A lysine on a β-strand is the landmark of this site on a Burkholderiaceae calcium-binding protein. Around it lie small nonpolar side chains and several arginines, some on neighbouring helices. The binder is an antibody Fv with acidic loops. The structures and binding effects described here may be plausible, but they are computed, not measured.

Target: MATSAVDAKREHRITMEIVVDTYTAEECATAWYCYLEDQLAFPFKARVRQAMTASPLHIGESVTVIALAHDQLCRHAIFVVVRHGTREIVVPLAQLVPVASNRNTREAVADWHYWHDHGYSF

Starting Fv: VH: QITLKESGPTLVKPTQTLTLTCTFSGFSLIDDDDQESWIRQPPGKALEWLASIITEDFSWNNPSLKSRLTVTKDTSKNQVVLTMTNMDPVDTATYYCARDDDNDNLDVDDTIWGQGTLVTVSS VL: DIQMTQSPSSLSTSVGDRVTITCRASQDDDIFLAWYQQKPGKAPKLLIYAASHLQSGVASRFSGSGSGTDFTFTISSLQPEDVATYFCQQLNDTGYTFGQGTKLEIK

Modelled complex:
């Protein structure tokens, strides 16, 4: 996959700021959780960009993202708590695109999308 | 300093296709994670959102305009382009492009809008 | 397909007065509501998001409240620089919808 200037800057931030000095999957998961906890400003509105078996949401739906899921739920991927109608549910952050959010939130979610979309794991 | 400028025809006949271009100066769309939008305002009426684009692969349109709208991002030209088919006199409006300005130096997120371009649809 | 009904359409009042503007949604569809200020020839400026959250750098005299279908924007003490058009914007599954706007003037 061709790397753009945005992709290069994002790769640098991930490797040199987010997951720097991590040596195990658990450390990497904790590093991502801490980064997102610091950068995401709740609440924000998001749209569903892809369907995922871990989630009942469909492409094109909108949700209000109200919190990161508990860190115990984020040991293998990042999940968030969303309000959809009268219910709160937990869904993968990877399927959501912020559409009414501040820049730090948009950038941090894009960083997570980059990690997820390139097949990285922890 | 980021600026947005709308360009395109100001007079369109009914049934024709309108193409409007938003040209960005002061930053590069290649470096952009943010949403760009097209919004119009018919004379004397409320603003109406038309379409938004976040990445070249992720955009969304006002469903009331069905499939009449296409929005694309051309990063090589630093432009966002709106195409709207089958124009009708009710589509007469001032058309704006907009994006969120994220100038972290001032601790304030503002939306930047172009000055707008009036498009008149008449025979 | 959601509509926002904003009232009043215009308002003329005095410096120091409390200003109240309302937006009502045609249906309750998990509305994420924002309030904007727009001065002539300028881009809209975001004041309030998520119905009640004050945007960074916005004066504390501005506030918002409401949920469901009924939303209220308040200026606690009108200042001369607050002369502008104010409008609400909602986001739901069908997209963005704007109120008609309220033109605020000083007597």
């Amino acid at each position: 996959m061709a790397t753009s200037a945005v992709d290069a800057k994002r790769e640098h931030r991930i490797t040199m700021e987010i997951v720097v000095d991590t040596y195990t999957a658990e450390e990497c998961a904790t590093a991502w959780y801490c980064y997102l906890e610091d950068q995401l400003a709740f609440p924000f509105k998001a749209r569903v960009r892809q369907a995922m078996t871990a989630s009942p949401l469909h492409i094109g739906e909108s949700v209000t993202v109200i919190a990161l899921a508990h860190d115990q739920l984020c040991r293998h991927a990042i999940f968030v708590v969303v309000r959809h109608g009268t219910r709160e549910i937990v869904v993968p952050l990877a399927q959501l695109v912020p559409v009414a959010s501040n820049r730090n939130t948009r950038e941090a979610v894009a960083d997570w999308h980059y990690w997820h979309d390139h097949g990285y794991s922890f | 300093q980021i600026t947005l400028k709308e360009s395109g025809p100001t007079l369109v006949k009914p049934t024709q296709t309108l193409t409007l271009t938003c040209t960005f100066s002061g930053f590069s769309l290649i470096d952009d994670d943010d949403q760009e939008s097209w919004i119009r305002q018919p004379p004397g009426k409320a603003l109406e959102w038309l379409a938004s684009i976040i990445t070249e692969d992720f955009s969304w349109n006002n469903p009331s305009l069905k499939s009449r709208l296409t929005v694309t991002k051309d990063t090589s030209k630093n432009q966002v382009v709106l195409t709207m088919t089958n124009m009708d006199p009710v589509d007469t409006a001032t058309y704006y492009c907009a994006r969120d300005d994220d100038n972290d130096n001032l601790d304030v997120d503002d939306t930047i809008w172009g000055q707008g371009t009036l498009v008149t649809v008449s025979s | 397909d959601i509509q926002m009904t904003q009232s009043p359409s215009s308002l003329s009042t005095s410096v120091g007065d409390r200003v109240t503007i309302t937006c009502r949604a045609s249906q309750d569809d998990d509305i994420f509501l924002a309030w904007y200020q727009q001065k002539p020839g300028k881009a809209p400026k975001l004041l309030i998001y998520a119905a009640s959250h004050l945007q960074s750098g916005v004066a504390s005299r501005f506030s918002g409240s409401g949920s469901g279908t009924d939303f209220t924007f308040t200026i606690s003490s009108l200042q001369p620089e607050d002369v502008a058009t104010y409008f609400c914007q909602q986001l739901n599954d069908t997209g963005y919808t704007f109120g008609q706007g309220t033109k605020l003037e000083i007597k």

Numbering is sequential along each chain and follows no antibody scheme. Binder residues are marked heavy-chain or light-chain; unmarked residues, such as that lysine, K45, are the target's. Each mutant is compared with the parent, the best design so far.

## Heavy-chain D34G

In CDR-H1, heavy-chain D34 forms salt bridges with R103 and R106. Replacing it with glycine leaves predicted stability about the same, and the parent stays. Glycine only grazes R106, but heavy-chain R99 also ceases to crowd the like-charged R103, which may offset the loss.

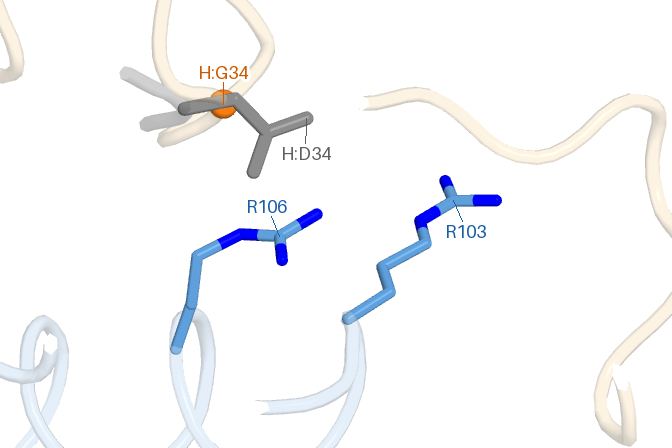
Heavy-chain D34G beside R103 and R106, with the old side chain gray, the new residue orange and target residues blue. Throughout, dashed lines are the polar contacts of just the one model drawn; the text goes by what most predictions agree on, which may be fewer bonds.

## Heavy-chain I30E

This mutation puts a charge in place of a CDR-H1 isoleucine that brushes S4 and V6. By the model, the mutant is about as likely to bind, and it is not kept. The glutamate finds no lasting partner, suggesting a peripheral position.

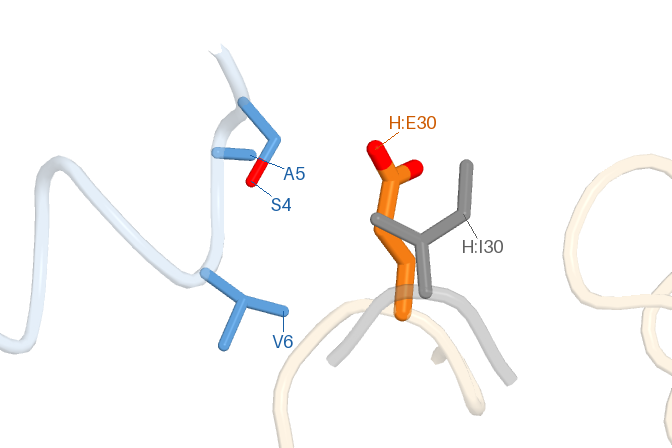
Heavy-chain I30E near S4, A5 and V6.

## Light-chain L91V

Light-chain L91, in CDR-L3, rests against K45 and V99. Shortening it to valine is predicted neither to stabilize nor to destabilize the complex, so leucine remains. Valine meets K45 and A100, apparently trading one nonpolar contact for another.

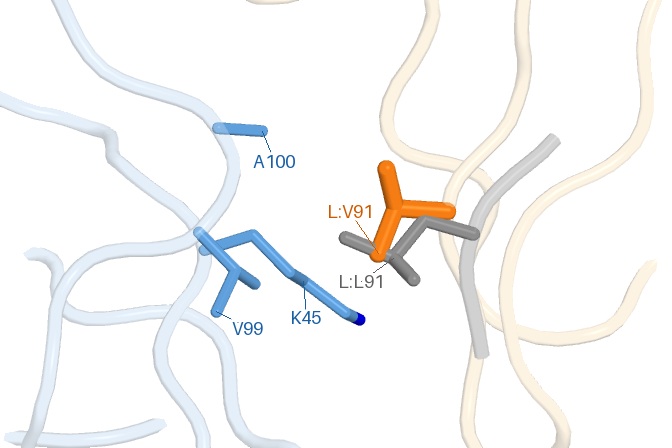
Light-chain L91V with K45, V99 and A100.

## Heavy-chain W60Y/light-chain N92D

Heavy-chain W60, in CDR-H2, lies against R47 and V99, while light-chain N92, in CDR-L3, makes a backbone hydrogen bond to S62. Together the mutations are predicted to stabilize the complex, and this mutant becomes the parent. Tyrosine keeps the tryptophan's partners, aspartate lightly touches R47 and S62, and heavy-chain F58 gains contact with R47. Added negative charge near that arginine may help, but neither mutation can be credited alone.

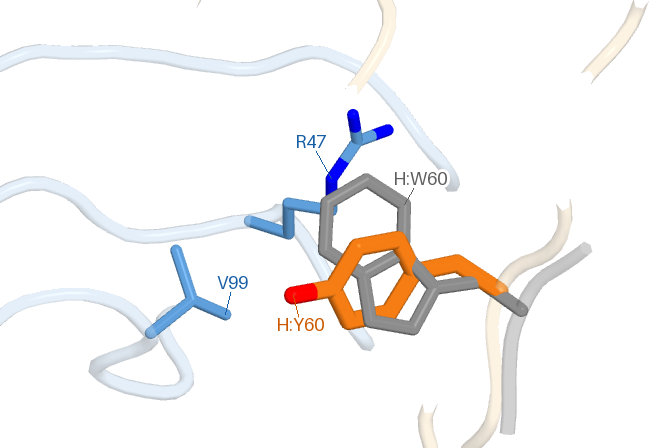
Heavy-chain W60Y with R47 and V99.

## Heavy-chain F58E

Glutamate replaces a CDR-H2 ring that covers R47, V48, R49 and V97. The mutant is far less likely to bind, by the model, and is discarded. No reliable bound arrangement emerges. Despite its arginines, this patch probably needs a broad nonpolar face more than a countercharge.

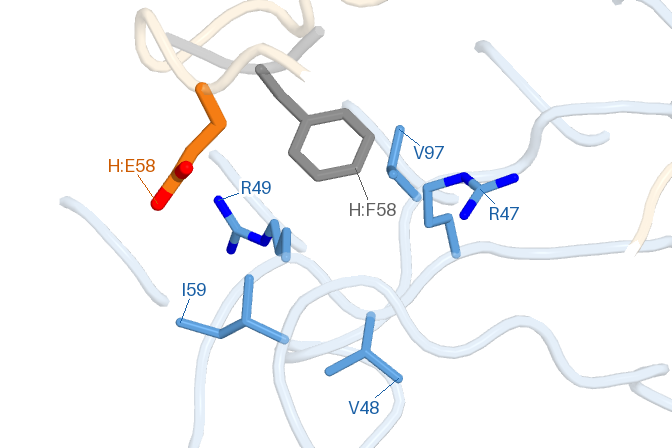
Heavy-chain F58E among R47, V48, R49 and V97.

## Heavy-chain Q35E

Heavy-chain Q35, in CDR-H1, only just reaches V99. Its acidic counterpart makes the design more likely to bind, by the model, and is carried forward. Glutamate settles against V99, although light-chain Y96 loses its hydrogen bond there. In CDR-H3, heavy-chain V108 now meets A100, and heavy-chain D109 contacts N102 and bonds backbone to backbone with S101. The benefit may therefore come largely from seating that loop.

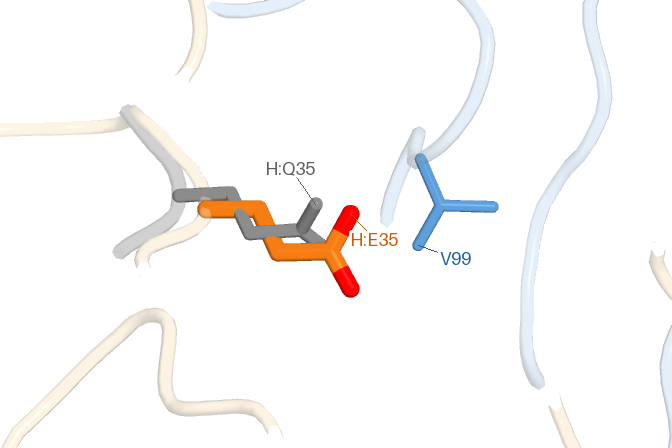
Heavy-chain Q35E beside V99.

## Heavy-chain V108G

Glycine removes the CDR-H3 side chain now lying on A100. Strong destabilization is predicted, and valine is retained. The position loses steady contact, and heavy-chain D109 lets go of S101 and N102, suggesting that valine anchors this stretch of loop.

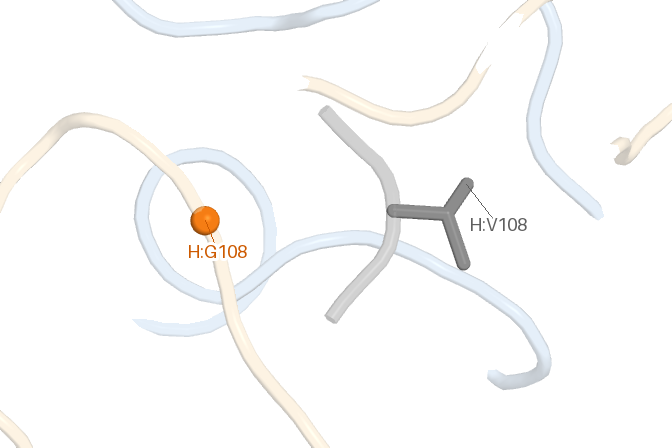
Heavy-chain V108G, with the parent laid onto the mutant's pose.

## Light-chain L91A

The leucine against K45 and V99 is now cut back to alanine. The model finds this mutant much less likely to bind, so the parent stands. Alanine scarcely reaches K45 and A100, and the Fv shifts, gaining CDR-H3 bonds to R103 and R10 while losing CDR-H1 salt bridges. Since valine is tolerated in the starting design, the position seems to need a minimum of nonpolar bulk.

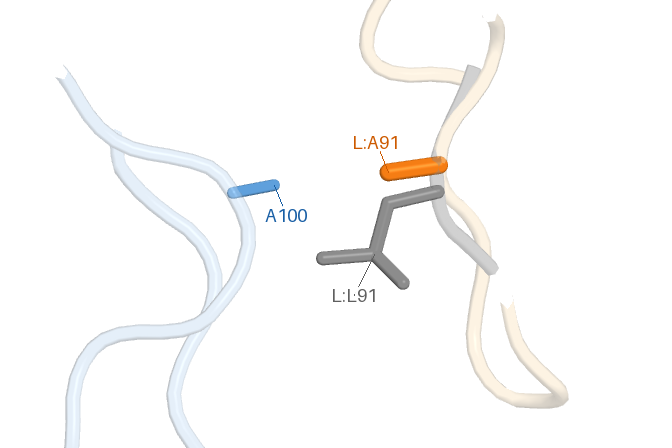
Light-chain L91A near A100, with the parent laid onto the mutant's pose.

## Light-chain D92T

In the current parent, light-chain D92 makes a backbone hydrogen bond to R47. Threonine is predicted to destabilize the complex greatly and is not adopted. The bond survives, and light-chain D93 merely loses contact with E61, so the contacts do not explain so large an effect.

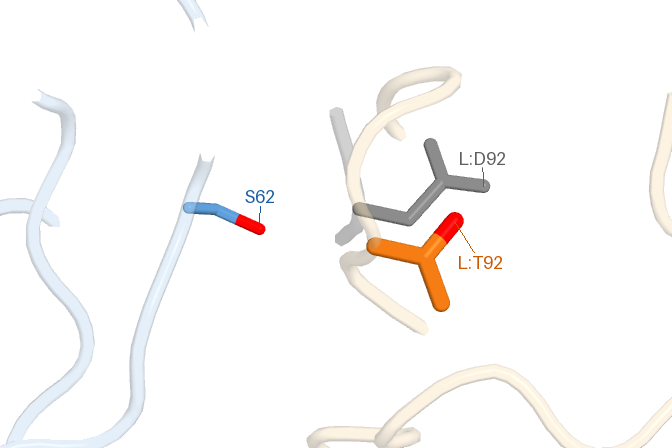
Light-chain D92T beside S62.

## Light-chain D30V

Light-chain D30, in CDR-L1, forms salt bridges with K45 and R83, makes a backbone hydrogen bond to K45 and touches G85. With valine here, binding is far less likely by the model, and aspartate stays. The mutant cannot be placed on the target with confidence, plausibly because valine offers these basic residues no countercharge.

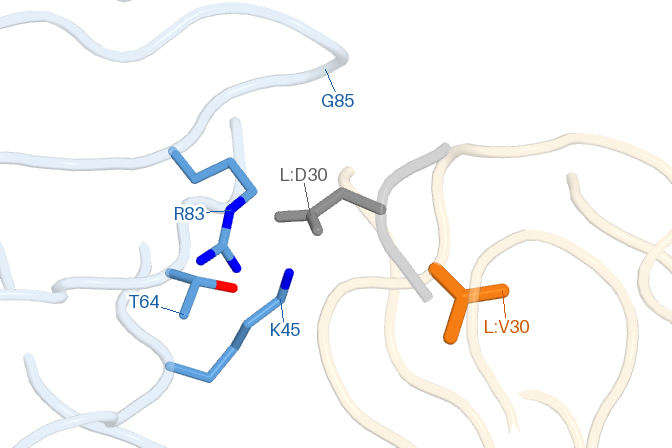
Light-chain D30V laid onto the parent's pose, with K45, T64, R83 and G85.

## Heavy-chain L106G

This CDR-H3 leucine makes a backbone hydrogen bond to N102. Predicted stability is essentially unchanged with glycine, and the parent is kept. A glancing contact with N102 remains, while light-chain L91 leaves V99. The deleted side chain appears to contribute little.

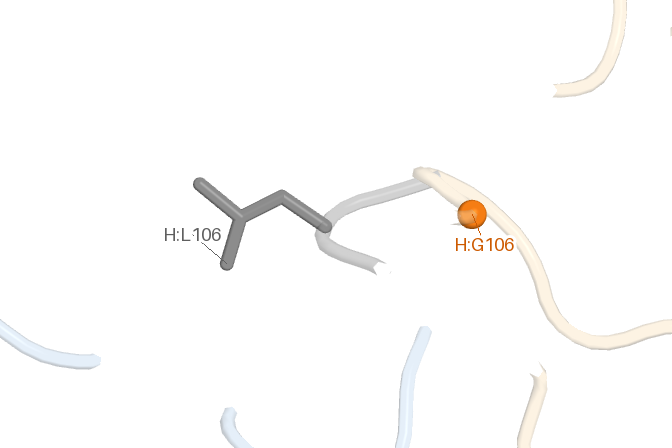
Heavy-chain L106G, with the parent laid onto the mutant's pose.

## Heavy-chain Y60E

Glutamate replaces the tyrosine lying along R47. The mutation is predicted to destabilize the complex severely and is dropped. The model settles on no dependable pose. Tryptophan and tyrosine both fit here, so R47 probably favors an aromatic surface over a carboxylate at this position.

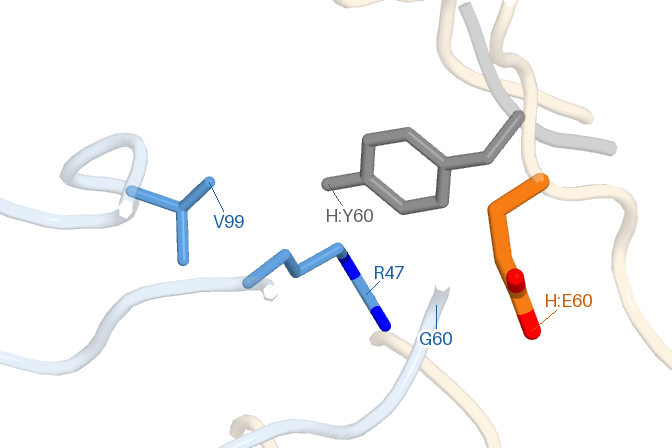
Heavy-chain Y60E with R47, G60 and V99.

## Heavy-chain E56Y/D107I

Heavy-chain E56, in CDR-H2, has no consistent partner, and heavy-chain D107, in CDR-H3, skims N102. The double mutant is less likely to bind, by the model, and is set aside. Neither new side chain engages the target steadily; the Fv shifts, and heavy-chain D100 loses its salt bridge to R106. The cost may be indirect and cannot be assigned to either mutation.

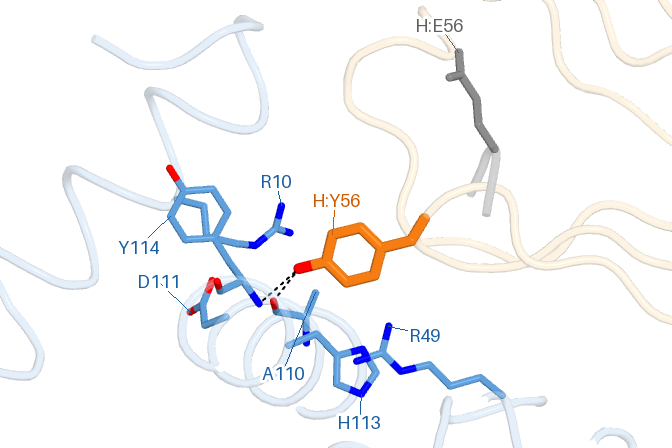
Heavy-chain E56Y with R10, R49, H113 and Y114, the parent laid onto the mutant's pose.

## Light-chain D30Y

The aspartate paired with K45 and R83 now becomes tyrosine. This is predicted to destabilize the complex, and the parent is unchanged. The ring lies against P43, T64 and R83, while light-chain D28 and light-chain D29 take over the bridges to R83 and K45, respectively. Heavy-chain D100 parts from R106. The substitute contacts may explain why tyrosine costs less than valine.

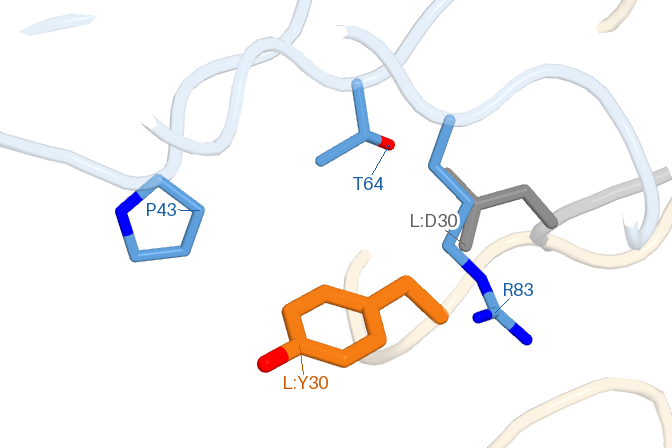
Light-chain D30Y with P43, T64 and R83, the parent laid onto the mutant's pose.

## Heavy-chain D31T

In CDR-H1, heavy-chain D31 sits close to the like-charged D7. Threonine is predicted to stabilize the complex and is kept. It touches R103 only lightly, so relief of repulsion is a likelier cause than new packing.

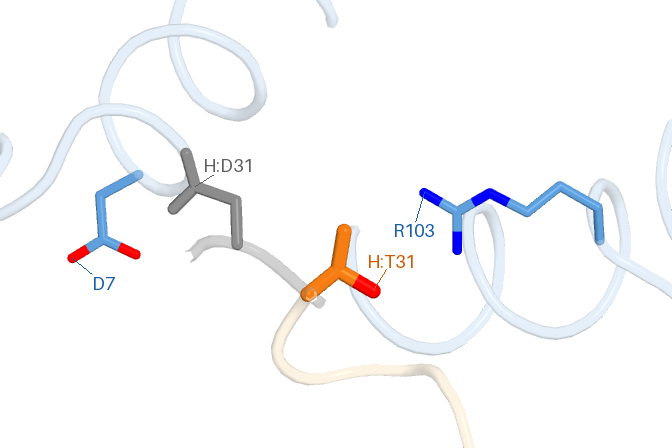
Heavy-chain D31T with D7 and R103.

## The resulting interface

The best design carries heavy-chain D31T/Q35E/W60Y and light-chain N92D. By the model, it is far more likely to bind than the starting Fv, and its interface is confidently predicted.

Final Fv: VH: QITLKESGPTLVKPTQTLTLTCTFSGFSLITDDDEESWIRQPPGKALEWLASIITEDFSYNNPSLKSRLTVTKDTSKNQVVLTMTNMDPVDTATYYCARDDDNDNLDVDDTIWGQGTLVTVSS VL: DIQMTQSPSSLSTSVGDRVTITCRASQDDDIFLAWYQQKPGKAPKLLIYAASHLQSGVASRFSGSGSGTDFTFTISSLQPEDVATYFCQQLDDTGYTFGQGTKLEIK

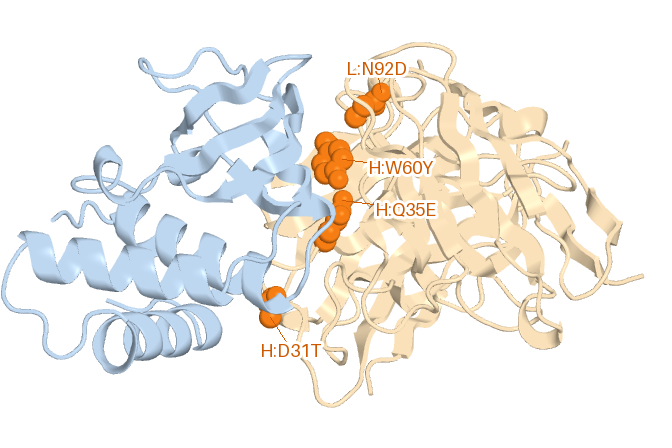
The final complex, with the target pale blue, the binder pale orange and mutated side chains as orange spheres.

The predictions favor aromatic rings at heavy-chain positions 58 and 60, over R47, R49, V97 and V99. They also favor nonpolar bulk near K45 and A100: leucine or valine at light-chain 91, and valine at heavy-chain 108. Acidic side chains are preferred at light-chain 30, facing K45, and at heavy-chain 35, beside V99. At light-chain 92, aspartate is strongly preferred to threonine for unclear reasons.

Heavy-chain aspartates 33, 34, 100 and 109 pair with the helical R103 and R106, although heavy-chain D34 appears dispensable in the starting design. Negative charge is thus favored only in particular places. The predictions argue against an acid near D7, against exchanging either CDR-H2 ring for glutamate, and against paring the nonpolar anchors down to alanine or glycine.